Scientist: The target is a response regulator receiver domain-containing protein from an unclassified Flavobacterium. The binder is a nanobody, and both chains are numbered sequentially, not by an antibody scheme.
Target sequence: MKSFNNNYSFLIADHHAVVRLGIAEMMKESLRSITIYESDTIVDTFKILKETRIDFMILGVNFPETDGVISVVNIKKIQPGIKILIFSDYNKDIYEKRYLNAGASLYINKISGEKEIKLMLKNIIVAGQN
Starting nanobody: QVQLQESGGGLVQPGGSLRLSCAASGSTSRIKFMGWYRQVPGKERELVATIGIRGGTEFADSARGRFTISRGNAKNTVYLQMNNLKPEDTAVYYCWSSRGWFGNPETWGQGTQVTVSS

Here is the predicted structure of the unmutated complex.
């Protein structure tokens, strides 16, 4: 369980191994004092959430046979305080509002530049500290 | 303008080992990932293993525990050590690289055949 002075815990949940590795490598470059968990299925994602307190989640939207908006709702039922960043290749103008209304904290399009993505990762930590 | 050259494929008995090598040349300073995919005829290429510039690795489930991936000191060469090989590991193995954090843009090698035959 994370204490007041411990590092933040992140869960990277995405079907694609290279995407998860890229996110983890960028996070280690940008952020200090973090613990990273990973999952490659939505079932394993829920299992981790039931067993481990997660401060911040990076959630991909490309899981097979899974509605990403419904997944956000279910994740928030398991851990209501979790801050969810949606990491998506879907058009932000069309999909962002749906995910935010379901309880996500931020929406990032995968086509964003490296500096932009790193800044948004830092900003989710600041926003989650309110 | 990255070029990738594989070597080390061949014929091996089940339970045996092979070490594949891939040398990158050209504009290598911006490579974020190098790794290996494989392809059985009639199927899509599938990830086998990848290594990031900070040493993080990922493996396909079928390779985990049997294969290891490493990078040479100059960062232009990657190695795939394949142990306890099985007939289902038979495929063409392609070296792969990416200059982006999410797998693109990518460059492919020419492929090297690995055959595991009892």
């Amino acid at each position: 369980m994370k204490s007041f002075n411990n590092n933040y815990s992140f869960l990277i949940a995405d079907h694609h191994a290279v995407v998860r590795l890229g996110i983890a490598e960028m996070m280690k470059e940008s952020l200090r004092s973090i613990t990273i968990y990973e999952s490659d299925t939505i079932v394993d994602t829920f299992k981790i959430l039931k067993e481990t307190r997660i401060d911040f989640m990076i959630l991909g939207v490309n899981f097979p046979e899974t509605d990403g908006v419904i997944s956000v709702v279910n994740i928030k039922k398991i851990q209501p305080g979790i801050k969810i960043l949606i990491f998506s290749d879907y058009n932000k103008d069309i999909y962002e509002k749906r995910y935010l209304n379901a309880g996500a904290s931020l929406y990032i399009n995968k086509i964003s530049g490296e500096k932009e993505i790193k800044l948004m990762l830092k900003n989710i930590i600041v926003a989650g500290q309110n | 303008q990255v070029q990738l050259q594989e070597s080390g494929g061949g014929l091996v008995q089940p339970g045996g080992s092979l070490r594949l090598s891939c040398a990158a040349s050209g504009s290598t300073s911006r490579i974020k990932f190098m790794g290996w995919y494989r392809q059985v005829p009639g199927k899509e290429r599938e990830l086998v293993a990848t290594i990031g510039i900070r040493g993080g690795t990922e493996f396909a489930d079928s390779a985990r525990g049997r294969f290891t991936i490493s990078r040479g000191n100059a960062k232009n060469t990657v190695y795939l050590q394949m142990n306890n090989l099985k007939p289902e590991d038979t495929a063409v193995y392609y070296c792969w690289s990416s200059r982006g954090w999410f797998g693109n843009p990518e460059t492919w090698g020419q492929g090297t055949q690995v055959t595991v035959s009892s």
Where does the nanobody sit?

Colleague: Mostly on a helical face of the target running from Ala17 to Glu29, with Glu114, Ile117 and Lys118 on a neighbouring helix and Phe87 on a strand. That face mixes greasy residues (Val18, Leu21, Met26) with acids (Glu25, Glu29, Glu114). Both the complexes and the binding outcomes are computed from models of target and binder; nothing here is measured.

Scientist: And what does the starting nanobody place there?

Colleague: In CDR1, Phe33 rests against Val18, Leu21 and Gly22. In CDR2, Arg54 and Gly56 hydrogen-bond to Glu25 through their backbones, Arg54 also forms a salt bridge with Glu29, and Glu58 pairs with the target's Arg20. In CDR3, Trp96 meets Val18, Trp101 covers Gly22, Glu25, Met26 and Glu114, and Phe102 fills a greasy pocket that includes Ile23, Met26, Phe87 and Ile117.

Scientist: The first variant is R54Y, in CDR2. How does it do?

Colleague: It is a better predicted binder than the starting design, so Tyr54 joins the baseline. Arg54 had its backbone bond to Glu25, contact with Glu25 and Glu29, and the salt bridge with Glu29. Tyr54 keeps the first two and swaps the salt bridge for a hydrogen bond to Glu29. Perhaps an aromatic ring with a polar hydroxyl suits this spot better than a full charge.

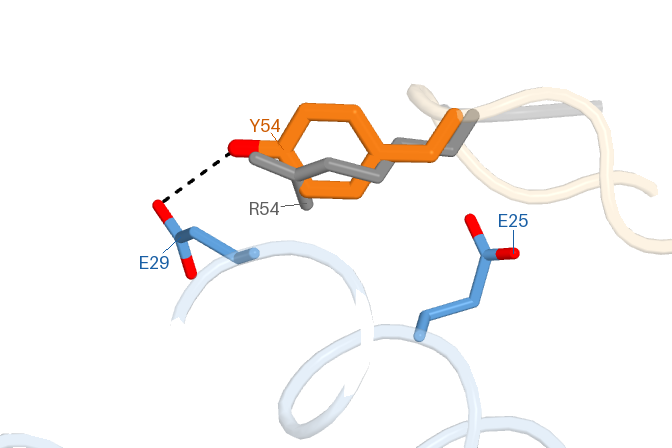
Close-up of R54Y with target residues Glu25 and Glu29; the old side chain is gray, the new one orange and the target's residues blue. Dashes in these pictures mark polar contacts in a single prediction; the text goes by what most predictions agree on, which may be fewer bonds.

Scientist: Next, a double variant: F33L in CDR1 with G100L in CDR3.

Colleague: Predicted binding is essentially unchanged, and the baseline stays. Phe33 covered Val18, Leu21 and Gly22, whereas Leu33 here only grazes Val18. Residue 100 has no steady target contact either way. Elsewhere Phe102 gains Gly22 while Trp96 loses Val18, so a plausible reading is that small gains and losses offset each other.

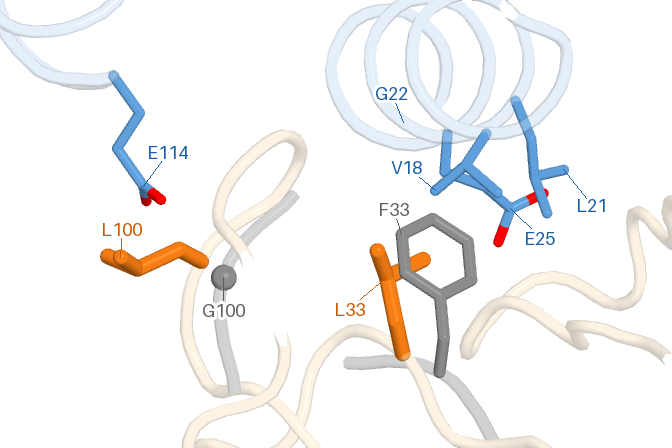
Close-up of F33L and G100L with target residues Val18, Leu21, Gly22, Glu25 and Glu114.

Scientist: What about G52N in CDR2 together with W101D in CDR3?

Colleague: This variant is far less likely to bind, by the model. In the baseline, Gly52 just brushes Glu25, while Trp101 has its broad contact and a hydrogen bond to Glu114. The variant's placement is too uncertain to read new contacts. Asp101 would put a negative charge near Glu25 and Glu114, which probably hurts, but the pair doesn't show which substitution matters more.

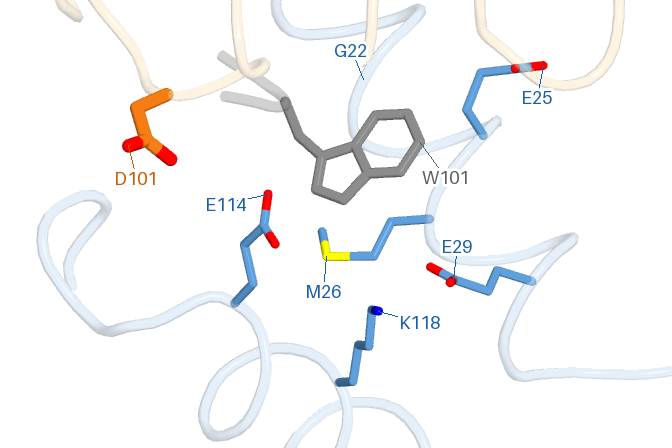
Close-up of W101D, the variant laid onto the earlier design's pose, with target residues Gly22, Glu25, Met26, Glu29, Glu114 and Lys118.

Scientist: Staying in CDR2, the next variant pairs G55R with T57I.

Colleague: It comes out behind the baseline in the prediction. Yet the contacts look the same: residue 55 skims Glu25 and residue 57 skims Leu21, before and after. An arginine near a glutamate sounds helpful, but no salt bridge appears. The contacts don't explain the drop, and neither substitution can be blamed alone.

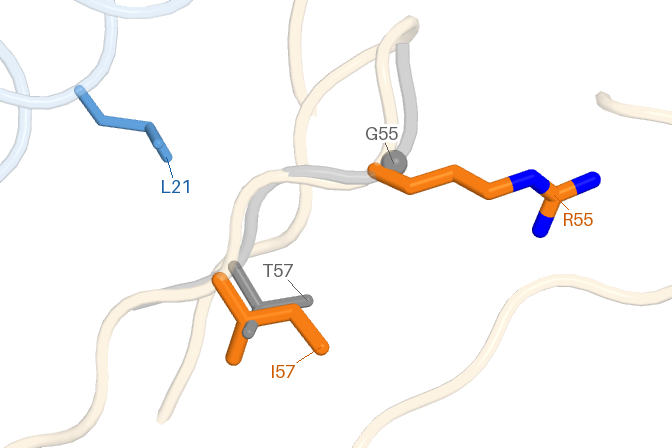
Close-up of G55R and T57I with target residue Leu21.

Scientist: Then two more CDR2 glycines change at once: G52E and G56S.

Colleague: The variant scores far below the baseline in the prediction. Gly52 lies lightly against Glu25, and Gly56 gives it a backbone hydrogen bond; no reliable pose shows what replaces them. Glu52 would bring a negative charge towards the target's own glutamate, a likely source of repulsion, though Ser56 changes in the same step.

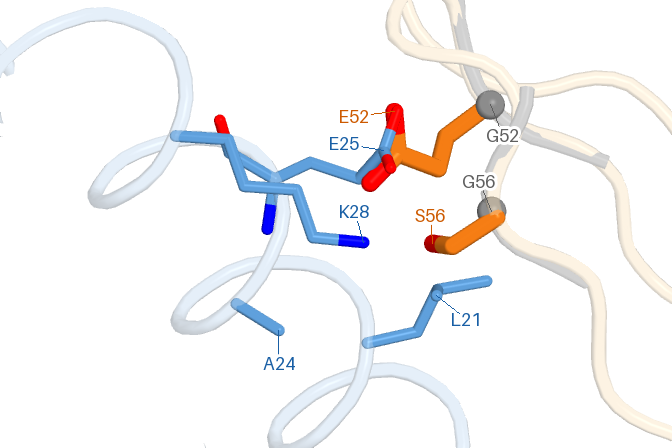
Close-up of G56S and G52E, the variant laid onto the earlier design's pose, with target residues Leu21, Ala24, Glu25 and Lys28.

Scientist: R30S is a single substitution in CDR1.

Colleague: No real difference in predicted binding, so Arg30 stays. Neither arginine nor serine holds a steady contact with the target, which fits the flat result.

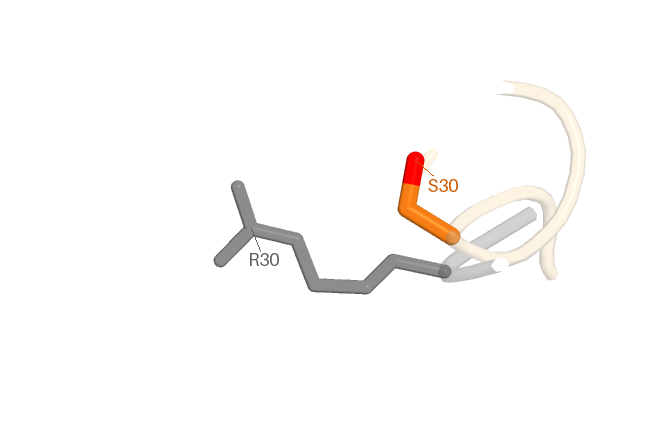
Close-up of R30S; no target residue is close enough to be drawn.

Scientist: Now G55Y in CDR2 with G103A in CDR3.

Colleague: Predicted binding is much weaker than the baseline's. Gly55 and Gly103 make only slight contact, with Glu25 and Val18 respectively, and the variant has no dependable pose to compare. Both substitutions add bulk where there was none, which may disturb the fit, but their effects can't be separated.

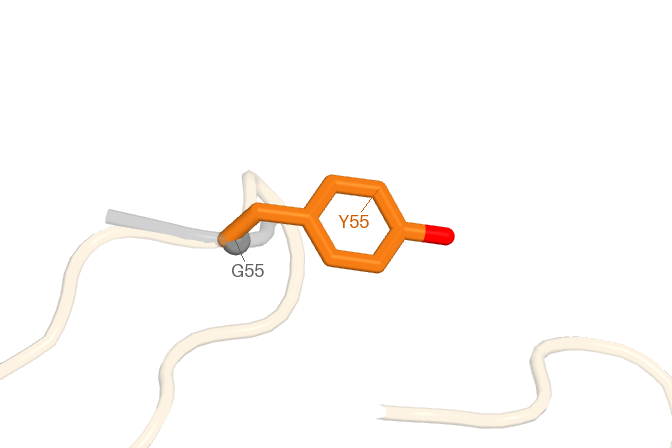
Close-up of G55Y; no target residue is close enough to be drawn.

Scientist: P105D sits late in CDR3. Does it matter?

Colleague: It is level with the baseline in the prediction, and Pro105 is kept. Neither proline nor aspartate there has a steady target contact, so even a new charge seems to go unnoticed.

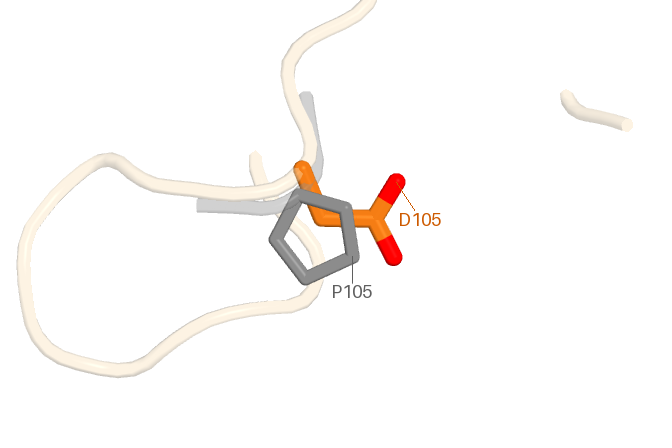
Close-up of P105D; no target residue is close enough to be drawn.

Scientist: F33L returns, this time with S98A in CDR3.

Colleague: This one is far more likely to bind than the baseline, by the model, so Leu33 and Ala98 are both carried forward beside Tyr54. Leu33 gives up Val18 but keeps Leu21 and Gly22. Framework residue Leu47 now reaches Val18, and Thr50 reaches Leu21. A smaller side chain at 33 may make room for these neighbours. Residue 98 touches nothing steadily before or after, yet S98A can't be ruled out as a contributor, since F33L with G100L brought no gain.

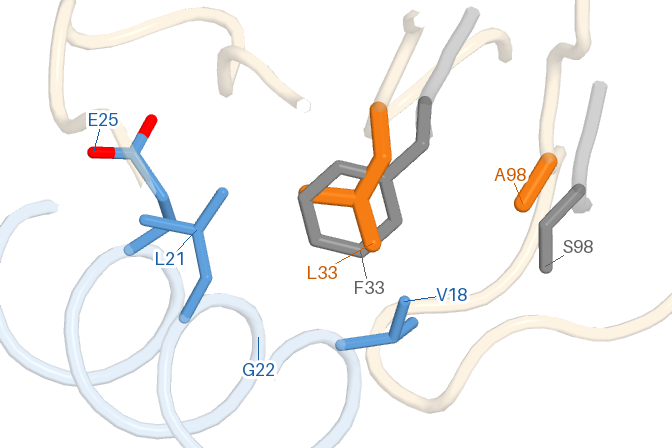
Close-up of F33L and S98A with target residues Val18, Leu21, Gly22 and Glu25.

Scientist: On that new baseline, what does N104E in CDR3 do?

Colleague: It is a poorer predicted binder. Residue 104 itself has no steady target contact in either form, but the rest of the interface shifts. Leu33 loses Leu21, Leu47 loses Val18, and Glu58 loses its salt bridge with Arg20, against one new salt bridge from the nanobody's Lys32 to Glu29. Those losses fit the weaker prediction; how residue 104 would cause them isn't clear.

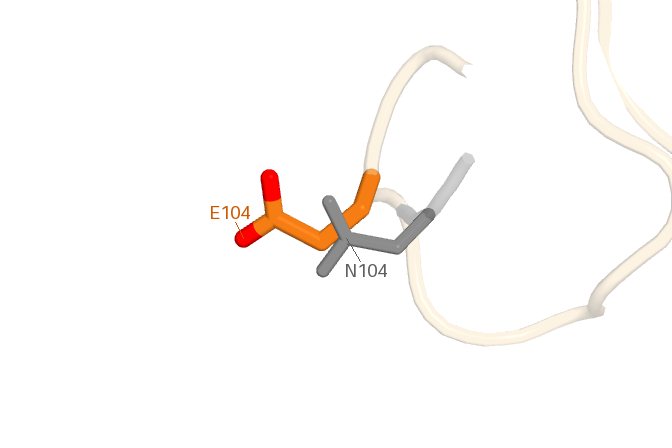
Close-up of N104E; no target residue is close enough to be drawn.

Scientist: And N104E combined with R99E, also in CDR3?

Colleague: The variant scores about even with the baseline in the prediction, which therefore stands. Residues 99 and 104 both lack steady target contact before and after, and Gly55 gains a backbone hydrogen bond to Glu25. So added negative charge can't by itself account for the N104E result, and the contacts don't say why the pair fares differently.

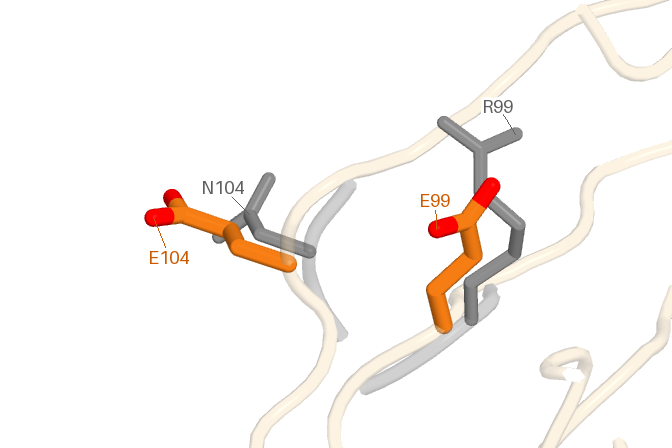
Close-up of R99E and N104E; no target residue is close enough to be drawn.

Scientist: Next come L33I in CDR1 and G56S in CDR2.

Colleague: Predicted binding holds steady, neither stronger nor weaker to any meaningful degree. Ile33 keeps Leu21 but not Gly22. Ser56 retains the backbone bond to Glu25 and adds contact with Leu21 and Glu25, plus hydrogen bonds to Glu25 and Lys28. Against that, Leu47 loses Val18 and Thr50 loses Leu21, so gains and losses may cancel. The baseline keeps Leu33 and Gly56.

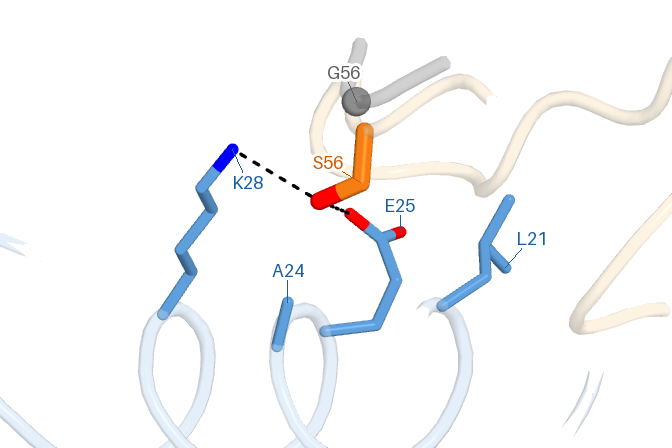
Close-up of G56S with target residues Leu21, Ala24, Glu25 and Lys28.

Scientist: G52S with T57I, both in CDR2?

Colleague: It falls far behind the baseline in the prediction. Ser52 does gain a hydrogen bond to Glu25, where Gly52 only grazed Glu25 and Leu21, and residue 57 still just skims Leu21. But Ile53 and Tyr54 both lose their backbone bonds to Glu25, and Thr50 loses Leu21. New links from Lys32 to Glu114 and from Trp101 to Glu29 don't appear to compensate. One gained bond seems a poor trade for a disrupted loop.

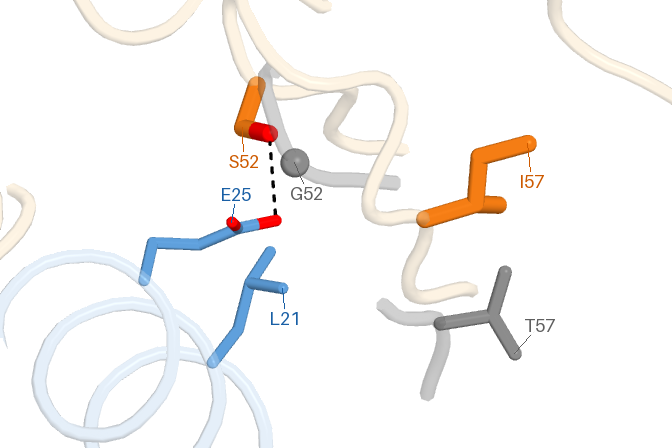
Close-up of G52S and T57I with target residues Leu21 and Glu25.

Scientist: What if residue 52 is greasy instead: G52L, with I53V beside it?

Colleague: The model makes this variant much less likely to bind than the baseline. Gly52 has only its light touch on Leu21 and Glu25, and Ile53 gives Glu25 a backbone hydrogen bond. With no trustworthy pose, their fate is unknown. Leucine's extra size at 52 is a likely problem, though I53V comes with it.

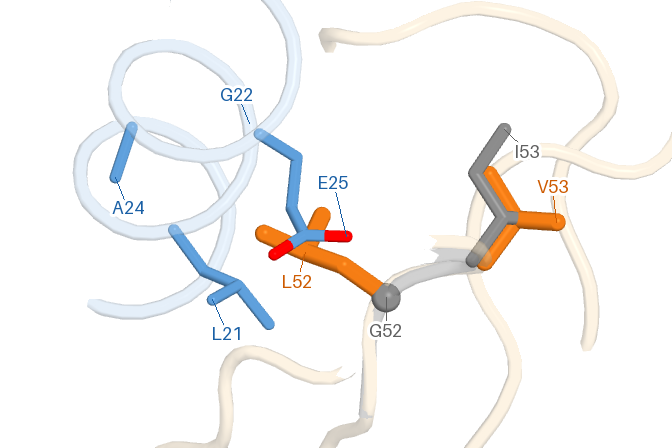
Close-up of G52L and I53V, the variant laid onto the earlier design's pose, with target residues Leu21, Gly22, Ala24 and Glu25.

Scientist: G52D in CDR2 and W101Y in CDR3?

Colleague: A far poorer predicted binder than the baseline. Tyr101 is still aromatic but smaller than the tryptophan that covers Gly22, Glu25, Met26 and Glu114, while Asp52 would add a negative charge near Glu25. Either could hurt, and the pose is too unsure to divide the blame.

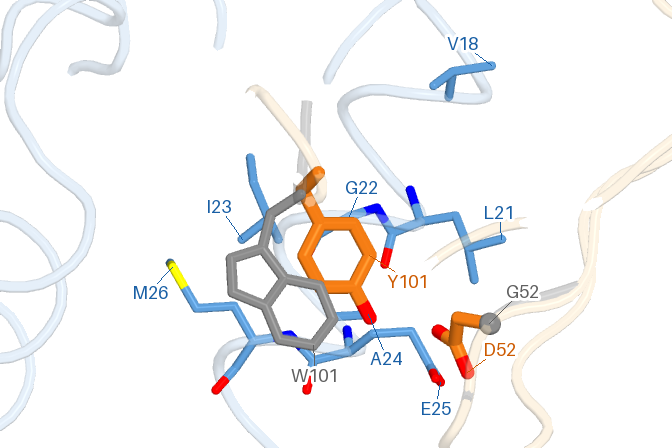
Close-up of W101Y and G52D, the variant laid onto the earlier design's pose, with target residues Val18, Leu21, Gly22, Ile23, Ala24, Glu25 and Met26.

Scientist: L33W, alone in CDR1?

Colleague: Predicted binding is far weaker, and here a single substitution is responsible. Leu33 sits against Leu21 and Gly22; tryptophan is greasy too, but probably too large for the space. No dependable pose shows where it goes.

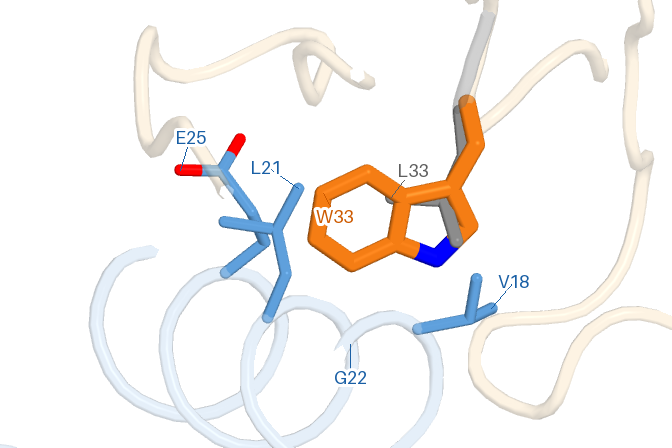
Close-up of L33W, the variant laid onto the earlier design's pose, with target residues Val18, Leu21, Gly22 and Glu25.

Scientist: And G52K with I53N in CDR2?

Colleague: This variant lands far below the baseline in the prediction. Lysine's positive charge might be expected to suit Glu25, but any such benefit doesn't rescue the pair. Size at residue 52 may matter more than charge. Ile53's backbone bond to Glu25 can't be followed, because the new pose is unreliable.

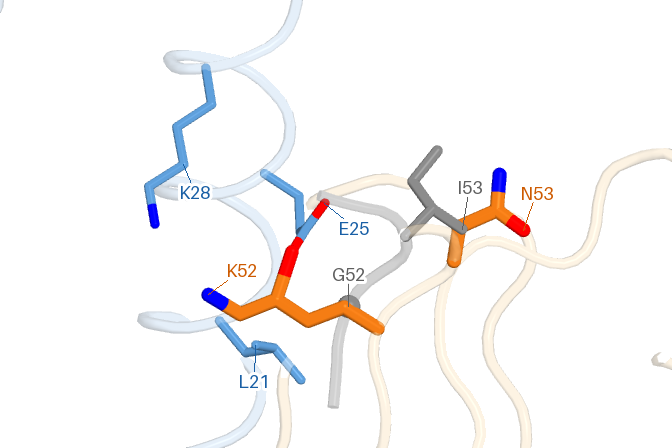
Close-up of G52K and I53N with target residues Leu21, Glu25 and Lys28.

Scientist: Which design stands at the end?

Colleague: The one carrying R54Y, F33L and S98A, predicted to bind far better than the start, with moderate confidence in its interface.
Final nanobody: QVQLQESGGGLVQPGGSLRLSCAASGSTSRIKLMGWYRQVPGKERELVATIGIYGGTEFADSARGRFTISRGNAKNTVYLQMNNLKPEDTAVYYCWSARGWFGNPETWGQGTQVTVSS

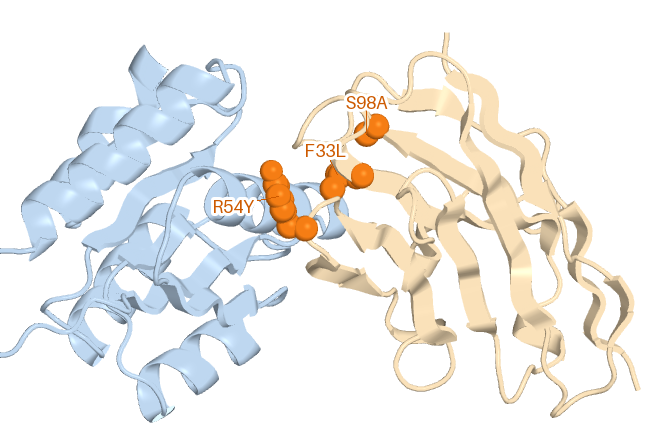
The whole final complex, target pale blue and nanobody pale orange, with the side chains that differ from the start as orange spheres.

Scientist: So what does this target want from a binder?

Colleague: The predictions favor a medium-sized aliphatic residue at 33, against Leu21 and Gly22. Leucine is in the best design, isoleucine holds level alongside G56S, and tryptophan is strongly disfavored. At 54 they favor tyrosine over arginine, facing Glu25 and Glu29.

Residue 52 is best left as glycine: asparagine, glutamate, serine, leucine, aspartate and lysine all come out far behind, though always with a second substitution. Gly56 supplies a backbone bond to Glu25, and serine there is tolerated in one pair. Changes at Gly55 bring no gain, but they too are never tested alone.

In CDR3, keep a large aromatic at 101 over Gly22, Met26 and the acids; aspartate and tyrosine both fail in the prediction, each alongside a change at 52. Phe102 in its greasy pocket, Trp96 on Val18 and Glu58 paired with Arg20 look valuable, but no variant tests them. Away from the contacts, R30S and P105D change little, yet N104E alone weakens predicted binding, so a residue that doesn't touch the target isn't automatically free to change.